Mutations in a minibinder against SecB

The target is preprotein translocase subunit SecB from Bacillales.

Target sequence: MNNKTLEYYKLIRNSVQFIDVELLKLDCEKRTEELGDGRGVSLSLGRDVLNVKDNEAELILNVELIGPNDIFKIDLTYKGLCRNMNSDISKAQFEQYAYDQIVPLLLPYARECISNTLMRMKLPIFLLPTIDVLDTLEVNATNE

Starting binder sequence: NDEAEIEIELSKDGKSWFVEMTDLGLTVTARKPTLEDAMRLLMKRFRKALNAYLEATGERRLQ

The two are predicted to dock like this:
Amino acid sequence: MNNKTLEYYKLIRNSVQFIDVELLKLDCEKRTEELGDGRGVSLSLGRDVLNVKDNEAELILNVELIGPNDIFKIDLTYKGLCRNMNSDISKAQFEQYAYDQIVPLLLPYARECISNTLMRMKLPIFLLPTIDVLDTLEVNATNE
Amino acid sequence: NDEAEIEIELSKDGKSWFVEMTDLGLTVTARKPTLEDAMRLLMKRFRKALNAYLEATGERRLQ
């Protein structure tokens, strides 16, 4: 990680304060027909920033996880509330910084929720990996 | 359009993880002994592919 990328990461972390989190949707299904040789899972991550106000915004993370041979499907949505802690940035900058914080802030909650849900369905636990969005941060850092 | 699709598979012998990501029309893969290492390499490869795409098209993400 170069110095410009690290400086950008520190800026967004200091500018966006995570205030609250709420599970909006948990839709899951365990299937009864699971025969096959599939060994992989499919993960889809959707991100959005909604209801941007003067100093607050809502973070949205949608996660869809489909098990091997479609033996299960989990579709969840987490909402986070964040606050702008940096009076020197524009509303558009705040929105972009909030967007870049969605995965770091909300993915741990989704990971825990999926783990618990799989356990309740008596399925092998799958832990969502840590996902780093450094490519977005590096591009922003190099463009000044 | 704002969704990243990630396929994650553990090898038959249980010793490596294969990951594949499609986002923004770009597809990259990686394989490593742990899922965290595979994802870290995947993200590194995605960033490289994205930068090459943006360079070839003259596009740059601002902010």

Every structure and binding outcome here is a computed prediction, and none has been measured.

1. Problem: The starting binder, the running best for now, receives R47N and R60S. Its R47 lies against target D135 and forms a salt bridge with E138, while its R60 grazes target N143. Would the pair change predicted binding? Solution: No, essentially not, and neither mutation is kept. Binder N47 meets target V139, and S60 has no lasting contact. A new salt bridge from binder D2 to target R47 may offset the lost one.

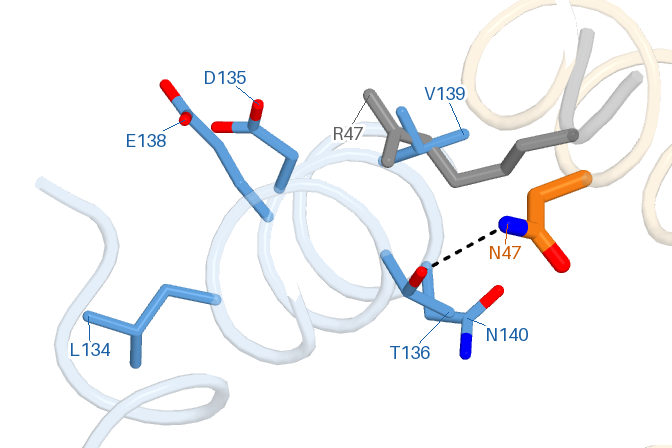
Binder mutation R47N, with the old side chain in gray, the new one in orange, and target residues including D135, E138 and V139 in blue. In every panel, a dashed line is a polar contact in that particular model; the text goes by what most predictions agree on, which may be fewer bonds.

2. Problem: Binder D2 sits in a loop, brushing target L45, G46, R47 and Y99. Quick check on D2K: gain, loss, or wash? Solution: A predicted loss, so D2 stays. The mutant cannot be placed reliably on the target. Repulsion between lysine and target R47 is a plausible cause.

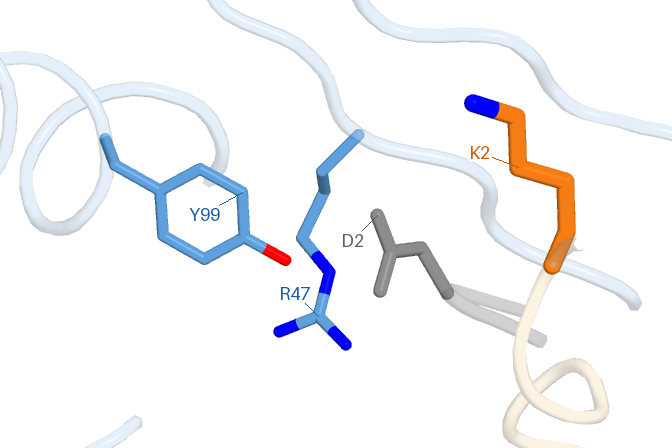
D2K laid onto the earlier design's pose, beside target R47 and Y99.

3. Problem: I8, in the binder's first strand, pairs backbones with target V41 and rests against V41, F126 and P129. After I8W, how well is this binder expected to bind? Solution: Probably about as well as before, so I8 remains. Tryptophan keeps the pairing, reaches target L43 and L65, and hydrogen bonds to the L127 backbone. However, the binder shifts and its E5 and E7 lose their hydrogen bonds, perhaps cancelling the benefit.

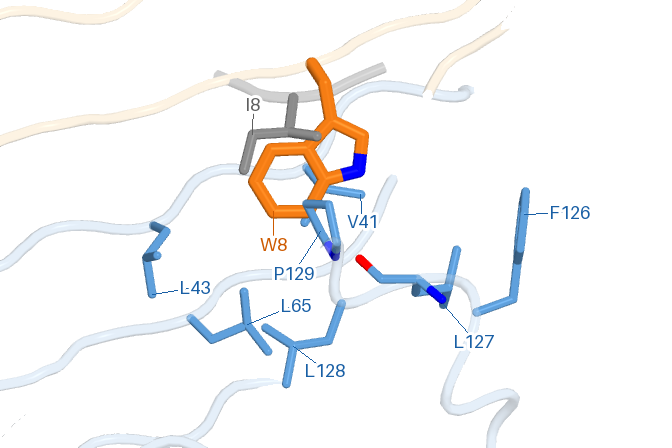
I8W among target V41, L43, L65, L127 and P129.

4. Problem: This mutant combines E3T in the loop with E5N in the first strand. Both glutamates hydrogen bond to target S44. Would it bind any differently from the running best? Solution: Yes, more strongly by prediction, and both mutations carry forward. Binder N5 keeps the bond to target S44, while T3 only skims the target. Shedding negative charge or shortening the side chains may help, but neither mutation can be credited alone.

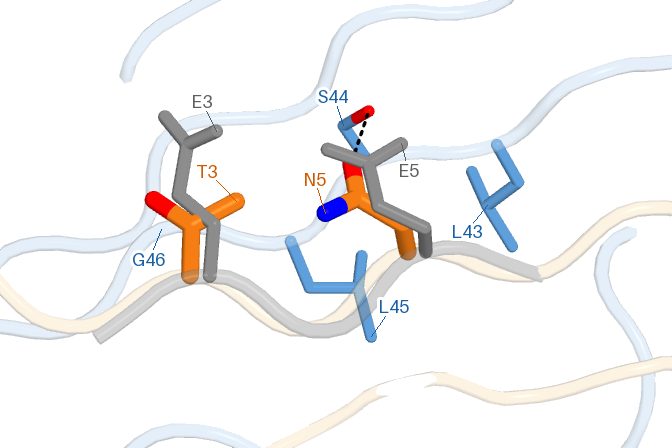
E3T and E5N beside target L43, S44, L45 and G46.

5. Problem: L50, in the binder's helix, has no persistent target contact. Is L50T a gain, a loss, or a wash? Solution: A computed loss, and L50 stays. Threonine makes no lasting contact either, and binder I8 even gains packing on target V41, so the contacts do not explain the result. Threonine may support the helix less well.

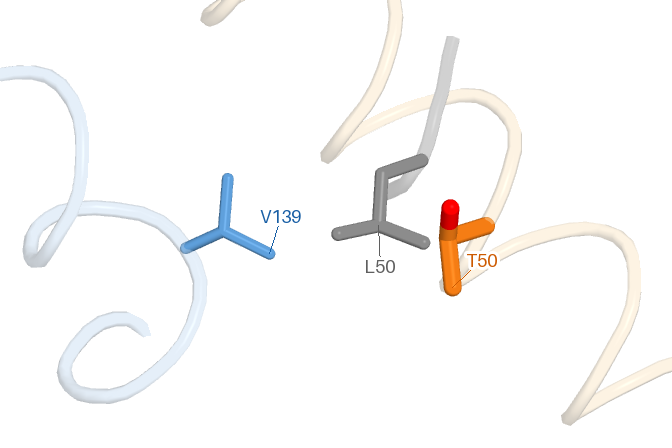
L50T with target V139.

6. Problem: Binder T3 lightly touches target S44 through R47, and binder E7 lies against target S42 and hydrogen bonds to it. After T3L and E7I, how does predicted binding compare? Solution: Probably weaker, so both are dropped. The binder shifts, with L3 against target S44 and L45, and I7 against S42. Isoleucine's side chain cannot hydrogen bond, which may matter, but the two effects are not separated.

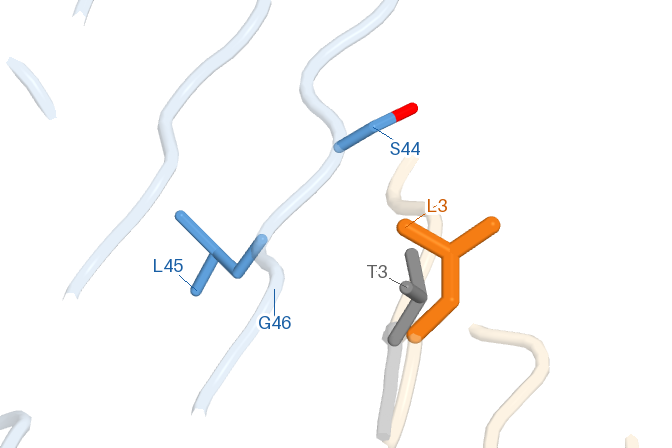
T3L beside target S44, L45 and G46.

7. Problem: T3V swaps a hydroxyl for a methyl where the binder's loop skims target S44 through R47. Would that alter binding? Solution: No, the prediction is essentially unchanged, and T3 stays. Valine makes the same glancing contacts, suggesting that the hydroxyl contributes little.

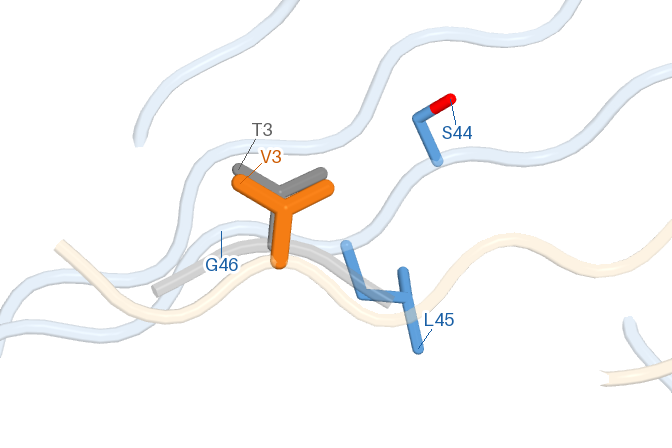
T3V beside target S44, L45 and G46.

8. Problem: Binder L35, in the helix, grazes target F126, and binder R61, in a loop, grazes target Q96 and D100. L35F with R61S: gain, loss, or wash? Solution: A predicted loss, and neither is kept. Binder F35 meets target P129, D132 and V133, while S61 has no steady partner. The binder shifts and its E9 loses a salt bridge to target R39. The larger ring may force that movement, though R61S could also contribute.

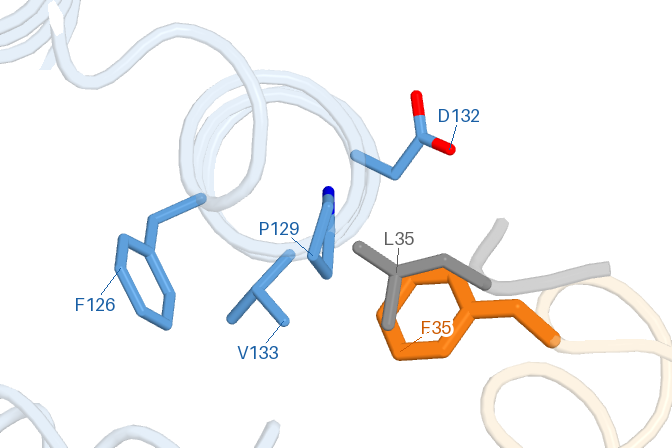
L35F among target F126, P129, D132 and V133.

9. Problem: N5, in the binder's first strand, hydrogen bonds to target S44. After N5V, how well is the binder expected to bind? Solution: Probably less well, so N5 stays. The binder adopts a different pose, with valine only brushing target S44, L45 and G46. Although valine generally suits strands, this position appears to need a polar partner for the serine.

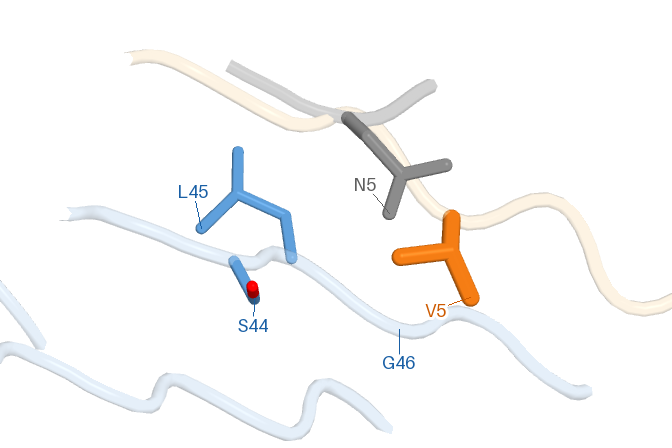
N5V near target S44, L45 and G46, with the old binder laid onto the new pose.

10. Problem: Binder loop residue K12 holds a positive charge close to target R39, which is also positive. Would K12V make a difference to predicted binding? Solution: No, essentially none, and K12 remains. Valine just reaches target R39, and binder I8 gains contact with target F126. Any repulsion from the lysine seems to cost little.

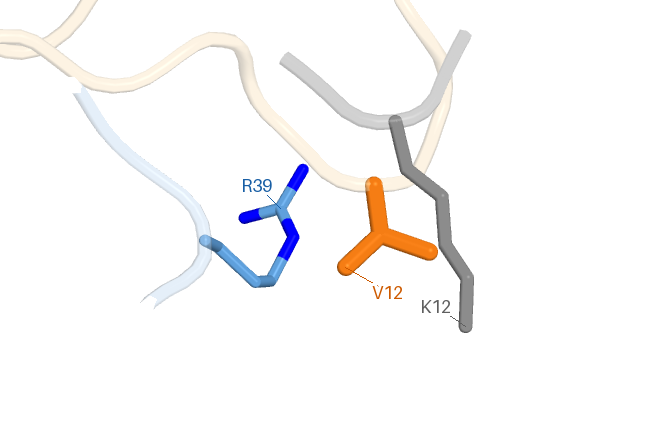
K12V beside target R39.

11. Problem: D23, in the binder's second strand, forms a salt bridge with target R47. Quick check on D23R: gain, loss, or wash? Solution: A predicted gain, making this the running best. Binder R23 now sits near the like charge of target R47, which does not explain the improvement. The binder also shifts: its D2 loses a hydrogen bond to target Y99, but its E36 gains packing on target P129 and a hydrogen bond to the T130 backbone. Better seating of the helix may outweigh the losses.

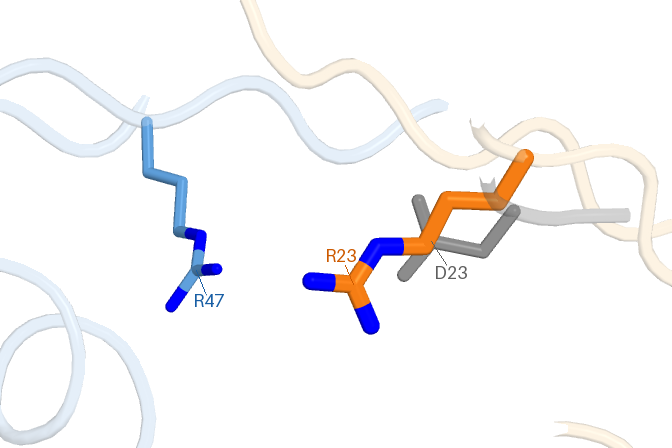
D23R beside target R47.

12. Problem: The backbone of binder I8 hydrogen bonds to that of target V41. After I8P, how well does the binder bind? Solution: Far less well, by prediction, so I8 stays. No dependable pose emerges. Proline lacks a backbone amide hydrogen and fits strands poorly, so it probably breaks the pairing that both isoleucine and tryptophan maintain.

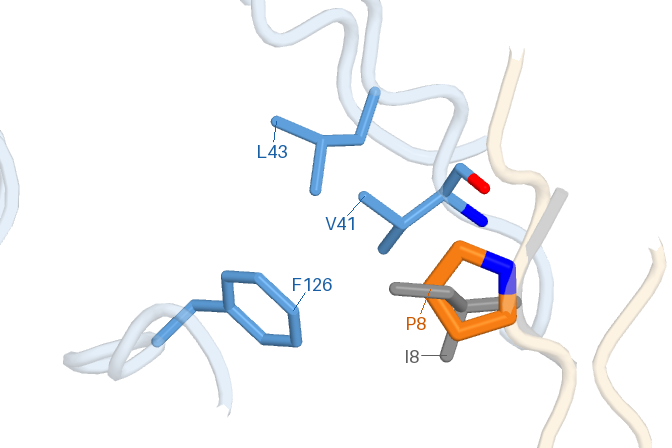
I8P laid onto the earlier design's pose, near target V41, L43 and F126.

13. Problem: M39, in the binder's helix, rests on target P129 and I131. Would the M39I mutant bind any differently from the running best? Solution: No, it is predicted to bind about equally, and M39 is retained. Isoleucine still meets target P129 but gives up I131, suggesting that the latter contact is dispensable here.

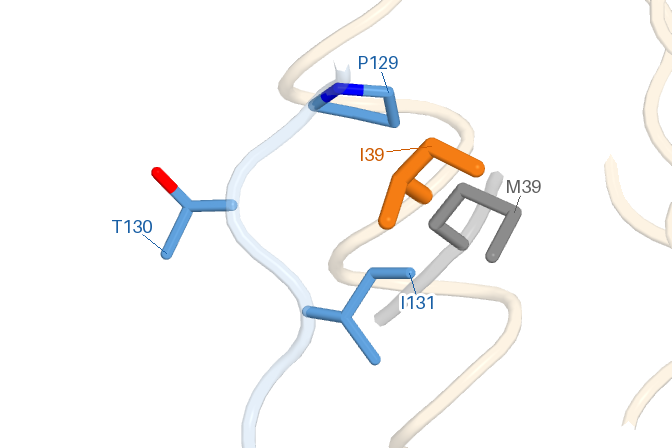
M39I beside target P129, T130 and I131.

14. Problem: In the binder's helix, L35 now nestles against target F126 and P129, while R47 has no lasting contact. Are L35F and R47M together a gain, a loss, or a wash? Solution: A modelled loss, so both are discarded. Binder F35 retains packing only on target P129, and M47 grazes E138. The binder shifts and its E36 loses packing on target P129. Both mutants containing L35F fare worse, hinting at excess bulk, but neither tests it alone.

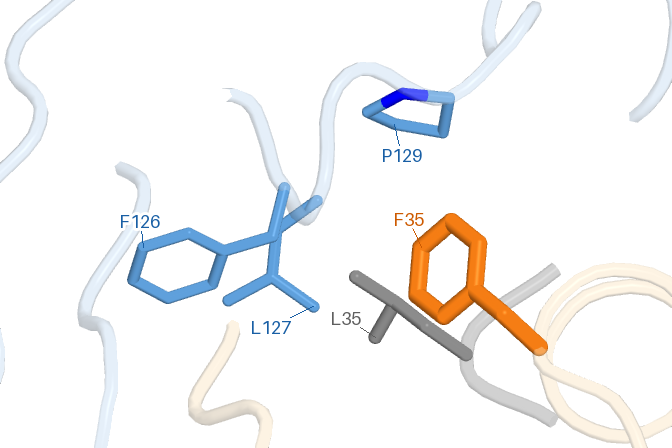
L35F beside target F126, L127 and P129.

15. Problem: Binder E36, in the helix, lies against target P129 and T130 and hydrogen bonds to the T130 backbone. After E36N, what binding is expected? Solution: Probably better than before, and N36 carries forward. Asparagine keeps the hydrogen bond without the packing. A shorter, neutral side chain may make that bond at a lower cost in lost flexibility and hydration.

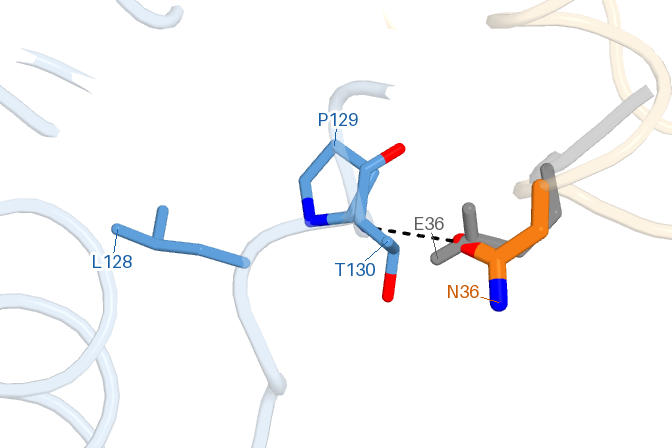
E36N beside target L128, P129 and T130.

16. Problem: E7, in the binder's first strand, touches target S42 and hydrogen bonds to it. Would E7Y change binding? Solution: Yes, predicted binding strengthens, and this mutant becomes the running best. Tyrosine lies over target G40, while binder L10 and S11 gain backbone hydrogen bonds to target R39. Glycine has no side chain, so it probably leaves room for a flat ring to settle against the backbone.

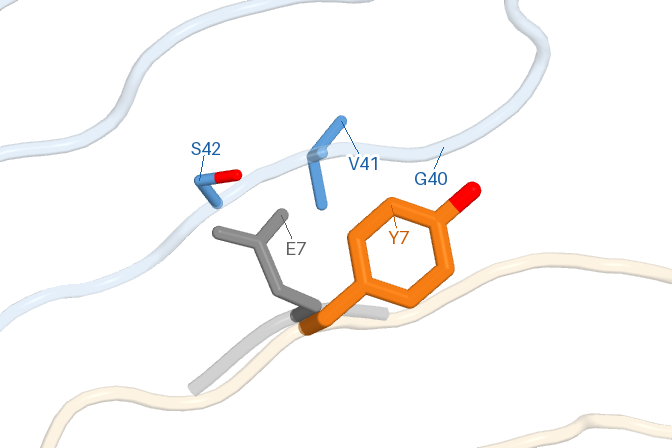
E7Y beside target G40, V41 and S42.

17. Problem: Binder L35 presses against target F126 and P129. Quick check on L35V: gain, loss, or wash? Solution: A predicted loss, so L35 stays. Valine holds target P129 but loses F126. Binder I8 and M43 also lose some packing, and S11 its bond to target R39. Valine is probably too short to fill this hydrophobic patch.

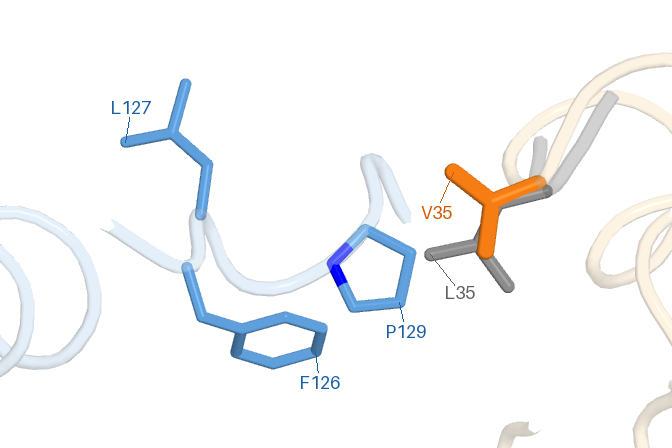
L35V beside target F126, L127 and P129.

18. Problem: In the binder's helix, N36 bonds to the target T130 backbone, and M43 leans on target D132 and V133. After N36D and M43G, how well is the binder predicted to bind? Solution: Probably less well, and neither is kept. Both positions make only faint contacts, and the hydrogen bond disappears. Charged aspartate lacks asparagine's side-chain hydrogen bond donor, while glycine removes packing and tends to loosen helices. Either or both could be responsible.

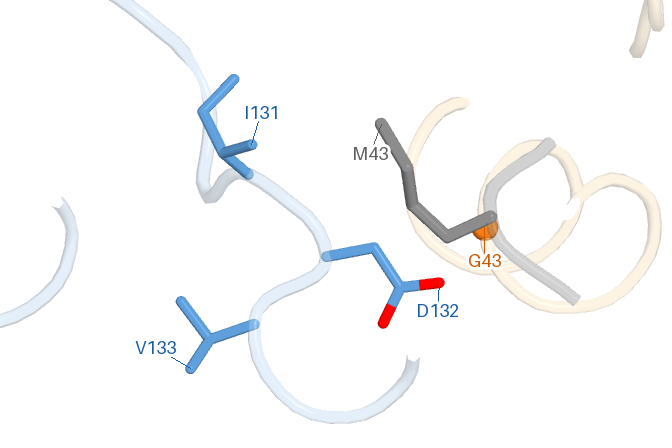
M43G beside target I131, D132 and V133.

19. Problem: Binder K12 now lies against target R39. Would reversing its charge with K12E alter binding? Solution: No, computed binding is much the same, and K12 stays. Glutamate also rests on target R39, but no salt bridge appears and binder S11 loses its hydrogen bond there. With lysine, valine and glutamate faring alike, charge seems unimportant at this position.

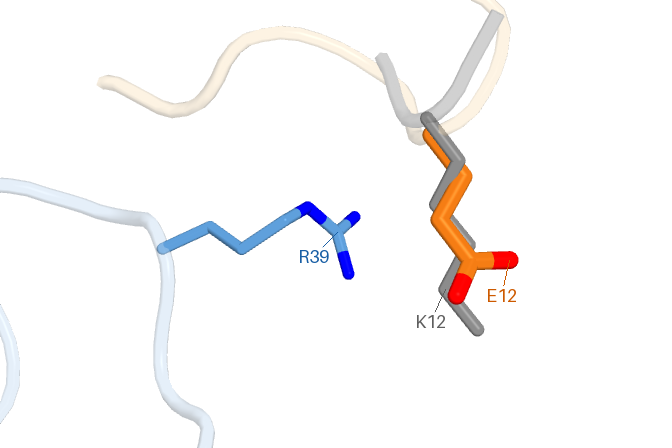
K12E beside target R39.

The best design overall carries E3T, E5N, E7Y, D23R and E36N. It is predicted to bind far better than the start, with a confidently modelled interface.

Final binder sequence: NDTANIYIELSKDGKSWFVEMTRLGLTVTARKPTLNDAMRLLMKRFRKALNAYLEATGERRLQ

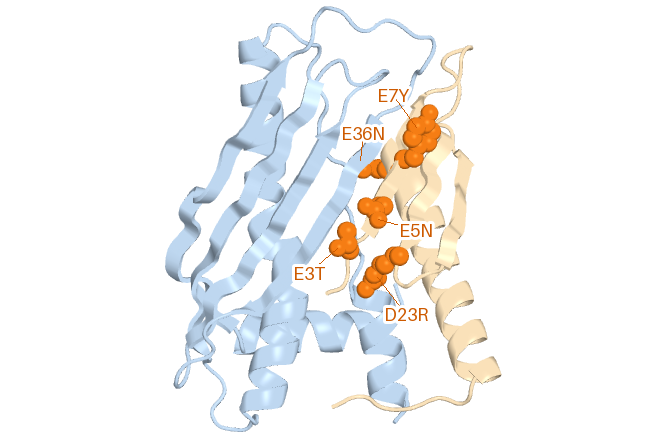
The whole final complex, with the target in pale blue, the binder in pale orange, and side chains that differ from the start as orange spheres.

The predictions favor a binder strand that pairs its backbone at positions 4, 6 and 8 with target L45, L43 and V41. Along it, they favor a hydrogen bonding side chain such as asparagine at 5 for target S44, tyrosine at 7 over target G40, and a hydrophobic residue at 8, where isoleucine and tryptophan both serve.

On the binder's helix, they favor leucine at 35 against target F126 and P129, asparagine at 36 for the target T130 backbone, and methionine or isoleucine at 39 on target P129. Methionine at 43 may also matter, though it is never tested alone. In the second strand, arginine at 23 is preferred to aspartate despite nearby target R47, possibly through its effect on the pose.

The predictions argue most strongly against proline at binder position 8, and also against lysine at 2, valine at 5 or 35, threonine at 50 and, less certainly, phenylalanine at 35.